# Mutating a nanobody against an archaeal ACT domain protein

The target is an ACT domain protein from an uncultured archaeon.

Target sequence: METSVSKSNKSFPWTRVLVAIIEDRPNIIGPCCVVLGEGKINIASMHVGRIAEGRPQLMVLGIDQMVSDEIMKKFSSVPGVLSAKMVEL

Starting nanobody, numbered sequentially along the chain: QVQLQESGGGLVQAGGSLRLSCAASEHTGVIIVMGWFRQAPGKEREFVAAIDWDTGTPYYADSVKGRFTISRDNAKRTQYLQMSSLKPEDTAVYYCAAWIVGLRGGEPALDIYWGQGTQVTVSS

Co-folded model of the target and the binder:
Amino acid sequence: METSVSKSNKSFPWTRVLVAIIEDRPNIIGPCCVVLGEGKINIASMHVGRIAEGRPQLMVLGIDQMVSDEIMKKFSSVPGVLSAKMVEL
Amino acid sequence: QVQLQESGGGLVQAGGSLRLSCAASEHTGVIIVMGWFRQAPGKEREFVAAIDWDTGTPYYADSVKGRFTISRDNAKRTQYLQMSSLKPEDTAVYYCAAWIVGLRGGEPALDIYWGQGTQVTVSS
């Protein structure tokens, strides 16, 4: 995984996170996890943060796998998901 | 650490306009949302506006809808708050906020960063 020319400055393995903005209501996170399970995507960590009460929440899912365009489309189509993207850290 | 630098605050007459700016220092994380909060003396800090960094979709508190416009310039890591039709009740210290995803001890983490604040005073 590591392709860096610098050994001491490192190079961390690429870490992929799925970042979603979701509605502040129940029954969104569960269906999102089901979609990822269909793609055999393991979720290594989950963080959920609120921008402000009554505003969309931020959901950050730590994953170590590529998410196909098909699975990203399904994820983004879950009711209550306002936007979603893969972020490489 | 990410540092947020606000500018553009000041004294303005009611009905006037101001434009606030907030730039994030260079950093390794990824900005997900930036926004503005404000705090008047003796009151709790309250939400003003936020912007989805990738899509540009804005969110506003009801008290400022139609009067304030949030925008961003991704390349400069800078957000802007255009405040129009200002009222004395808009008088407050305005704080820049950024929601940034990065690594903490090798694991993904969502952190919130705050600026030092810029004073906006609206005279009657």

Every structure and binding outcome here is a computed prediction, not a measurement.

## 1. G102I and L103I

If G102I and L103I are engineered into the binder, the target is predicted to find it a much looser partner. In CDR3, position 102 only grazes target L89, whether glycine or isoleucine. L103 lies against target T15 and L89, while I103 keeps only L89. The lost contact or the stiffer, β-branched loop could be responsible. The starting design remains the baseline.

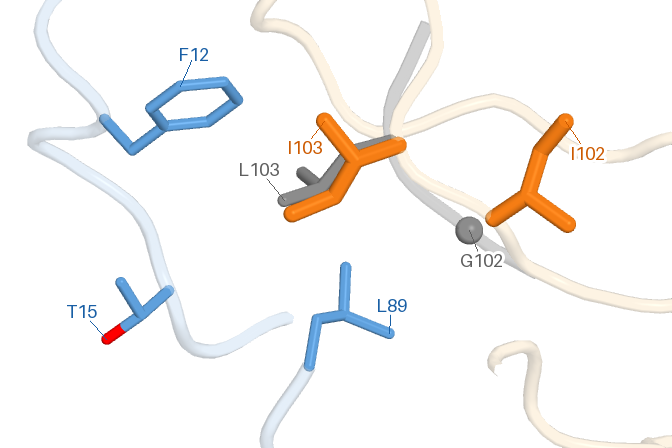
G102I and L103I near target F12, T15 and L89, with old side chains gray, new ones orange and target residues blue. Throughout, dashed lines are the polar contacts of just the one model drawn; only those that persist from model to model count as bonds in the text.

## 2. Y59N

Under Y59N, the binder's predicted affinity moves upward. The CDR2 tyrosine rests on target P56, whereas the smaller asparagine hydrogen-bonds to neighboring R55. Binder F37 also gains contact with target A52. A compact polar group seems to suit this target loop better than an aromatic ring. Y59N enters the baseline.

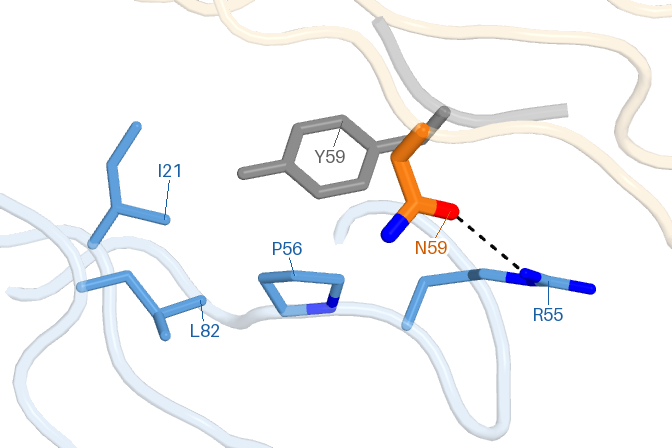
Y59N with target I21, R55, P56 and L82.

## 3. D54S

D54S is expected to weaken binding sharply. In the baseline, this CDR2 aspartate lies against target K85 and forms a salt bridge with it. Serine is shorter and uncharged, and the mutant cannot be placed reliably on the target. The charge pair probably helps anchor the binder, and D54 stays.

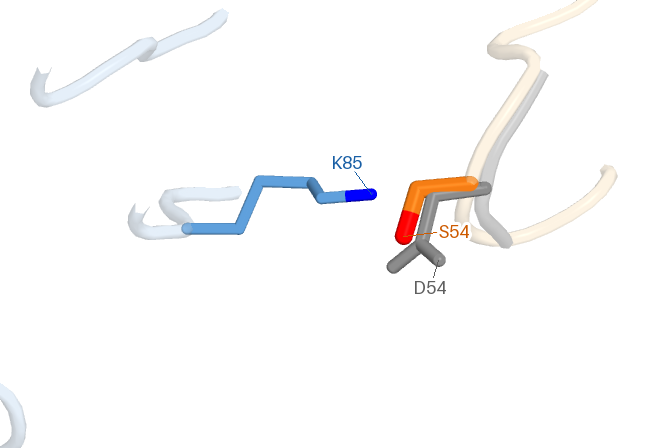
D54S beside target K85, with the mutant laid onto the earlier design's pose.

## 4. V33E and G102L

Evaluated together, V33E and G102L give a binder predicted to bind far more weakly than the baseline. V33 in CDR1 sits against target I51 and L58, and G102 only brushes L89. The mutant has no dependable binding geometry. A carboxylate against these hydrophobic residues is a plausible cause, although the loss of a flexible glycine may also matter. Neither mutation is kept.

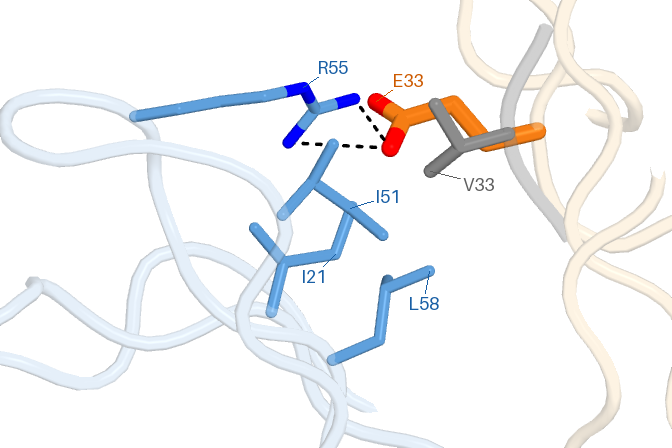
V33E with target I21, I51, R55 and L58.

## 5. P108K

With P108K, the binder may well bind the target far less avidly, according to the prediction. The CDR3 proline contacts target V17 and makes a backbone hydrogen bond to target H47. With lysine, the placement of the binder becomes uncertain. A long, charged side chain probably fits poorly against the valine. The baseline is unchanged.

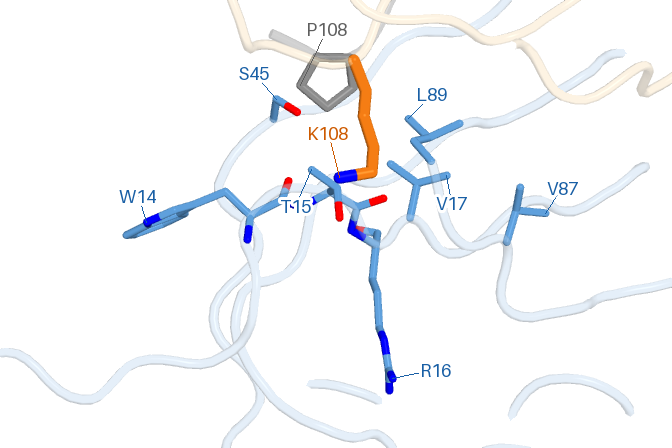
P108K near target T15, V17 and S45, with the mutant laid onto the earlier design's pose.

## 6. M34Y and P108I

If the binder carries M34Y and P108I, the target is predicted to find it a tighter partner. I108 preserves proline's V17 contact and backbone hydrogen bond, and extends its packing to target T15 and H47. Position 34 in CDR1 has no lasting contact as either residue. Binder F37 loses target A52, and binder D52 loses target I21.

The broader nonpolar contact at 108 is an attractive explanation, but Y34 could act indirectly by shaping the loops. Both mutations join the baseline.

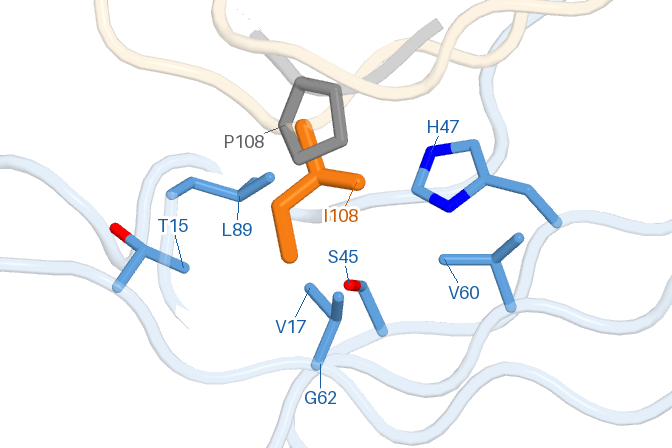
P108I with target T15, V17, H47 and V60.

## 7. R104A

Under R104A, computed affinity moves steeply downward. Neither arginine nor alanine at this CDR3 position holds a persistent contact with the target, so the contacts do not explain the loss. An effect on loop shape or overall charge is possible. R104 is retained.

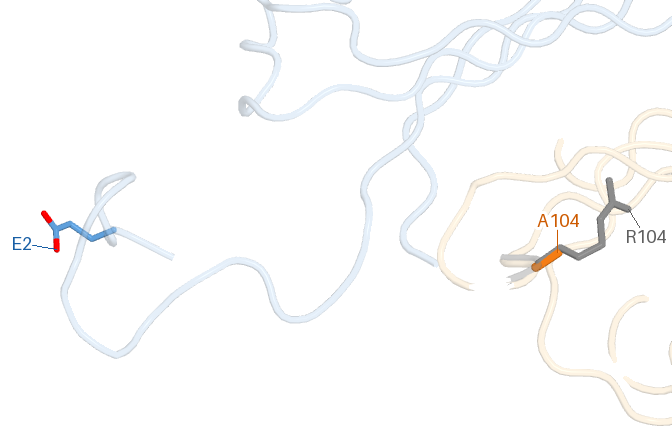
R104A with target E2.

## 8. L110E

L110E is expected to weaken binding greatly. L110 in CDR3 makes a hydrophobic contact with target L58, and the glutamate mutant finds no convincing arrangement on the target. Pressing a carboxylate against leucine would likely strip away its water without offering a charge partner. The baseline keeps L110.

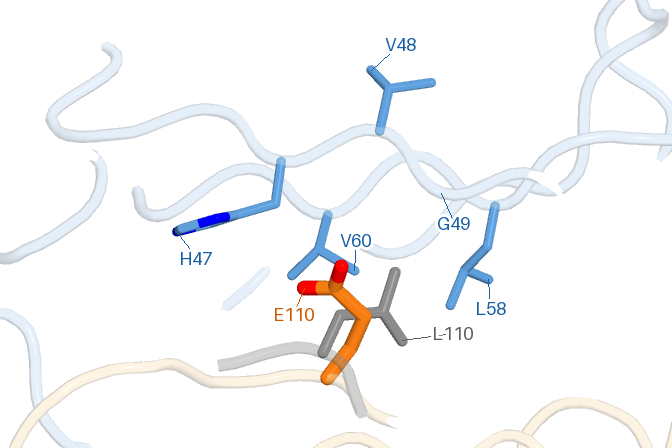
L110E with target H47, L58 and V60.

## 9. D54E and W99F

Evaluated as a pair, D54E and W99F leave the binder with much weaker predicted binding than the baseline. D54 forms the salt bridge to target K85, while W99 in CDR3 covers target I51 and L58. Both mutations are conservative, yet the complex can no longer be modelled with confidence. Glutamate may overreach the lysine, or phenylalanine may cover too little surface. Both are dropped.

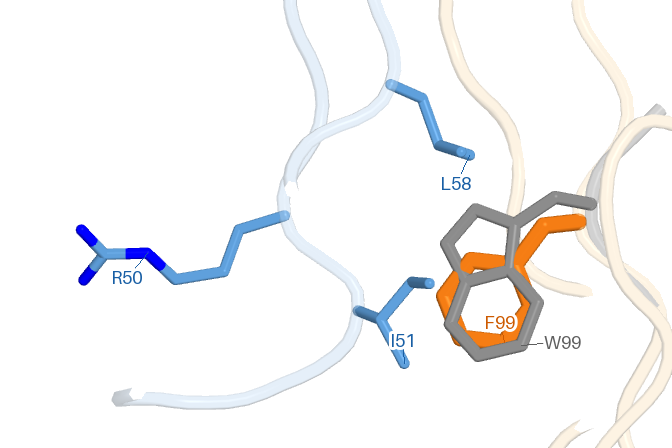
W99F near target R50, I51 and L58, with the mutant laid onto the earlier design's pose.

## 10. D52L and D54Y

With D52L and D54Y, the modelled binder may well hold the target much less avidly. The CDR2 aspartates supply a hydrogen bond to target S83 and the salt bridge to K85. The mutant docks differently, with L52 against target T15 and Y54 against target H47. Removing these polar anchors may let the binder shift to a poorer fit. Both aspartates stay.

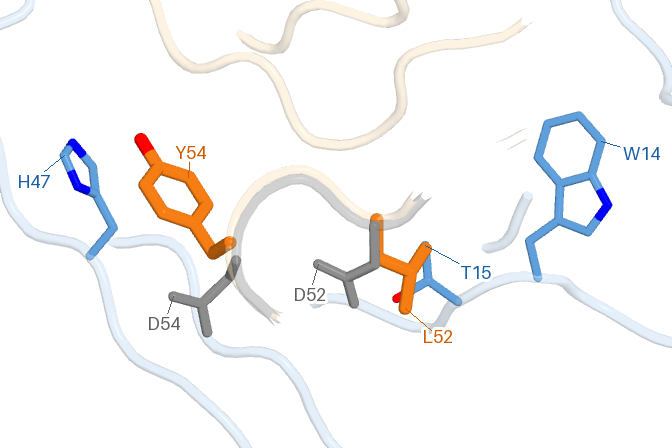
D52L and D54Y near target W14, T15 and H47, with the old binder laid onto the new pose.

## 11. L110K

If L110K is introduced, the target is predicted to find the binder a far looser partner. Leucine's contact with target L58 gives way to an unresolved binding mode, as it does with glutamate. Since both charges fare badly, the likely requirement at 110 is nonpolar character. The baseline stands.

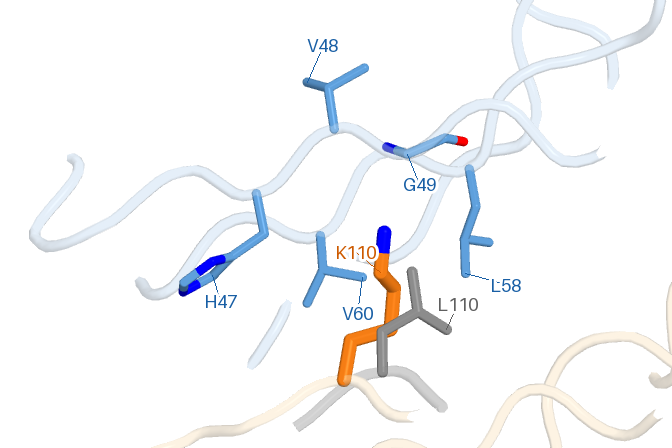
L110K with target H47, L58 and V60.

## 12. A50L and I108H

Under A50L and I108H, predicted affinity falls a long way. In CDR2, L50 presses on target I51, which alanine hardly reaches, while binder F47 loses its own contact with I51. Binder D52 regains target I21.

H108 keeps the V17 contact and backbone bond to target H47, but trades packing against T15 and H47 for W14 and G62. It also hydrogen-bonds to target S45 and the W14 backbone. These bonds may not repay the burial of a polar ring, or L50 may crowd F47. Neither mutation is carried forward.

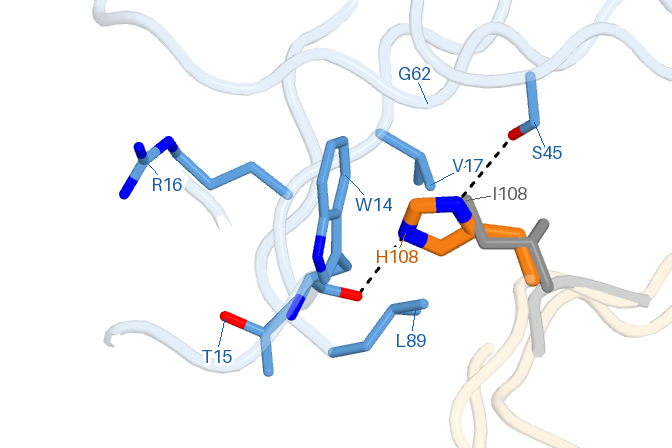
I108H with target W14, V17, S45 and G62.

## 13. I32Y

I32Y is expected to weaken binding severely. I32 in CDR1 nestles against V19 and L58 on the target's strands, whereas the tyrosine mutant yields no trustworthy placement. A large ring with a polar tip probably suits this aliphatic patch poorly. The mutation is discarded.

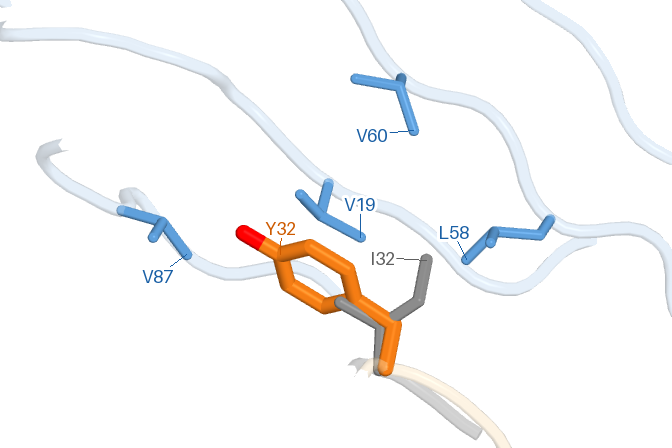
I32Y with target V19, L58, V60 and V87.

## 14. I108K

On evaluation, I108K is predicted to bind far more weakly than the baseline. Isoleucine lies across target T15, V17 and H47, with a backbone bond to the last. Lysine again leaves the complex ill-defined, as it does when replacing proline, which supports the idea that this site disfavors a positive charge. I108 remains.

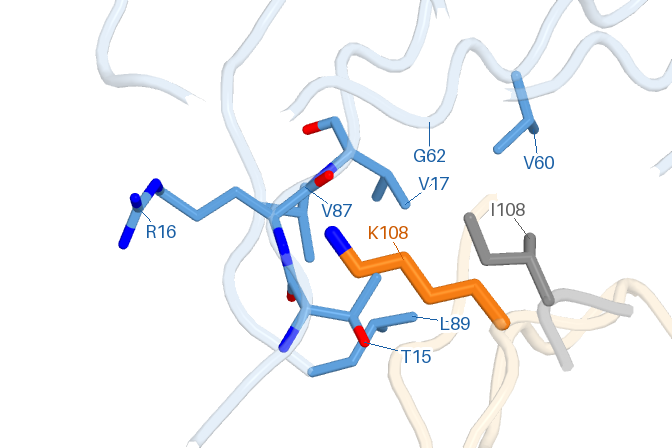
I108K near target T15, V17 and V60, with the mutant laid onto the earlier design's pose.

## 15. W99F and R104Y

With W99F and R104Y, the prediction is that the binder may well bind much less avidly. W99 spans target I51 and L58, R104 has no regular partner, and the mutant does not settle into a credible pose. W99F now appears in two poor pairs, but R104 is sensitive on its own, so the smaller ring cannot be singled out. The baseline is unchanged.

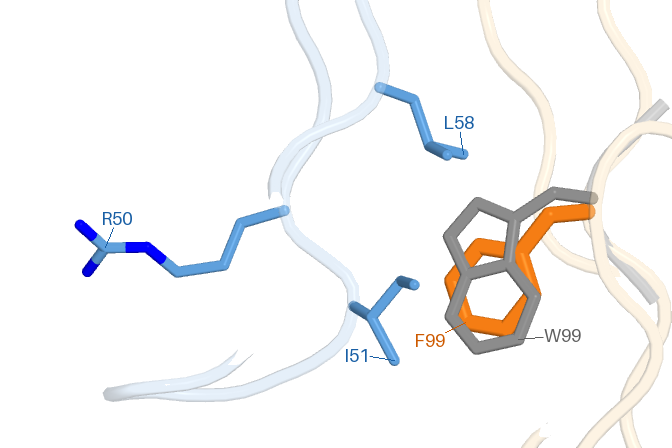
W99F near target R50, I51 and L58, with the mutant laid onto the earlier design's pose.

## 16. A50D and L103R

If A50D and L103R are built in, the target is predicted to find the binder a looser partner. D50 makes fuller contact with target I51 than alanine does, bringing a charge to a hydrophobic residue. R103 leaves target T15 and L89 to lie on F12 and hydrogen-bond to the W14 backbone. Binder I108 also shifts from T15 to W14. Either the charge near I51 or the lost leucine packing could account for the decline. Neither mutation is adopted.

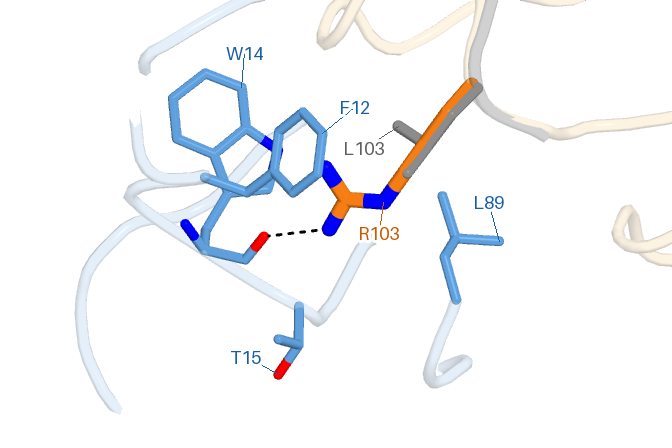
L103R with target F12, W14, T15 and L89.

## 17. I32Q

Under I32Q, computed affinity drops heavily. Glutamine still touches target V19 and L58 and even adds a hydrogen bond to K85. The cost of holding an amide against a hydrophobic patch probably outweighs that bond. Together with tyrosine, this suggests a need for an aliphatic side chain. The baseline keeps I32.

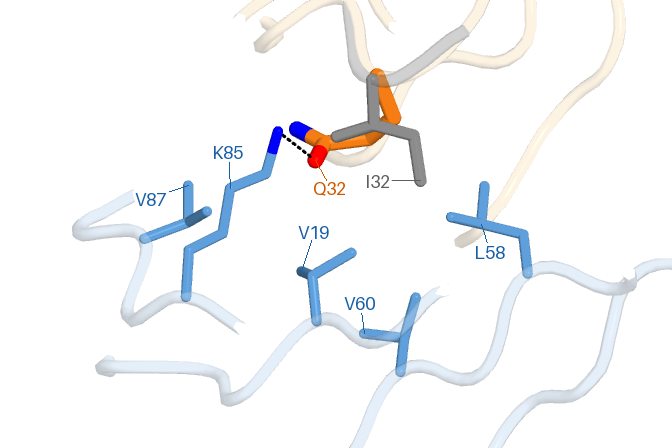
I32Q with target V19, L58 and K85.

## 18. I32L and E107I

I32L with E107I is expected to improve binding. L32 retains isoleucine's contacts with target V19 and L58, while CDR3 position 107 has no consistent contact before or after. Binder L110 gains target H47. Meanwhile, binder D52 loses its hydrogen bond to S83, V101 loses target V60, and I108 loses its backbone bond to H47.

The contacts do not clearly explain the gain. Leucine may fit the patch better, or removing the charge at 107 may reshape CDR3. Both mutations enter the baseline.

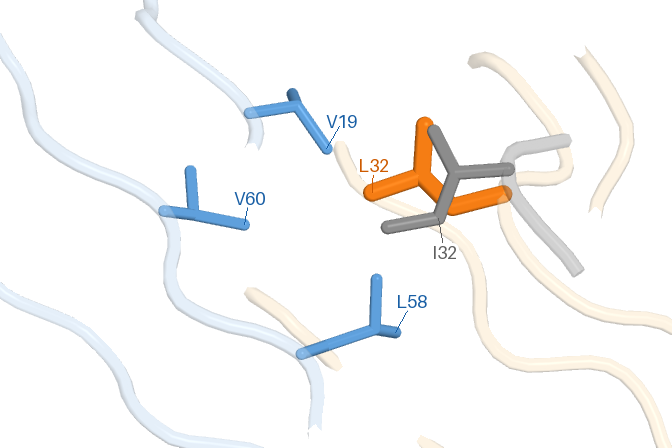
I32L with target V19, L58 and V60.

## The best design

The best design carries I32L, M34Y, Y59N, E107I and P108I. It is predicted to bind far better than the starting nanobody, and its interface is modelled with confidence.

Final sequence: QVQLQESGGGLVQAGGSLRLSCAASEHTGVILVYGWFRQAPGKEREFVAAIDWDTGTPNYADSVKGRFTISRDNAKRTQYLQMSSLKPEDTAVYYCAAWIVGLRGGIIALDIYWGQGTQVTVSS

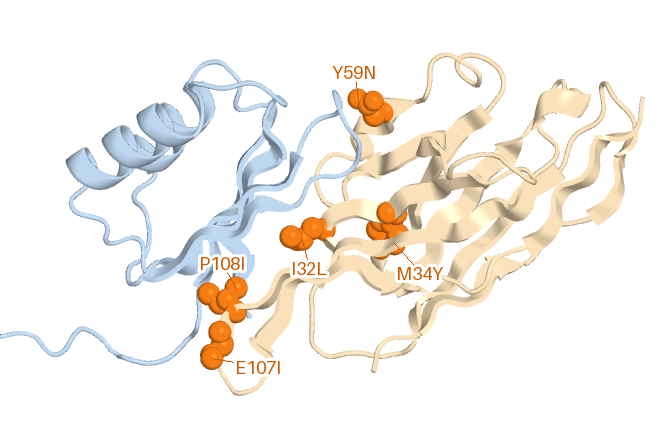
The whole final complex, with the target pale blue, the binder pale orange and side chains that differ from the start as orange spheres.

## What this target wants from a binder

The predictions favor broad nonpolar coverage of the target's strands and adjoining loops. Target L58 is central, meeting binder L32, V33, W99 and L110. Binder V33, F47 and W99 cover target I51, while V30 and W53 reach V87, and V101 and L103 reach L89. Aliphatic side chains are favored at 32, against V19 and L58; at 108, against T15, V17 and H47; and at 110, against H47, L58 and V60.

The favored polar contacts involve the target's basic residues. An aspartate at binder position 54 pairs with K85, and the side chain of N59 and the backbone of Y60 hydrogen-bond to R55.

The predictions argue against charge at 110, lysine at 108, tyrosine or glutamine at 32, and serine at 54. R104 is worth keeping despite its lack of a stable partner. Changes at 33, 50, 52, 99, 102 and 103 fare poorly only in combinations, so the evidence there is weaker. Across these mutants, an added hydrogen bond is not enough to offset polar groups placed on the hydrophobic face.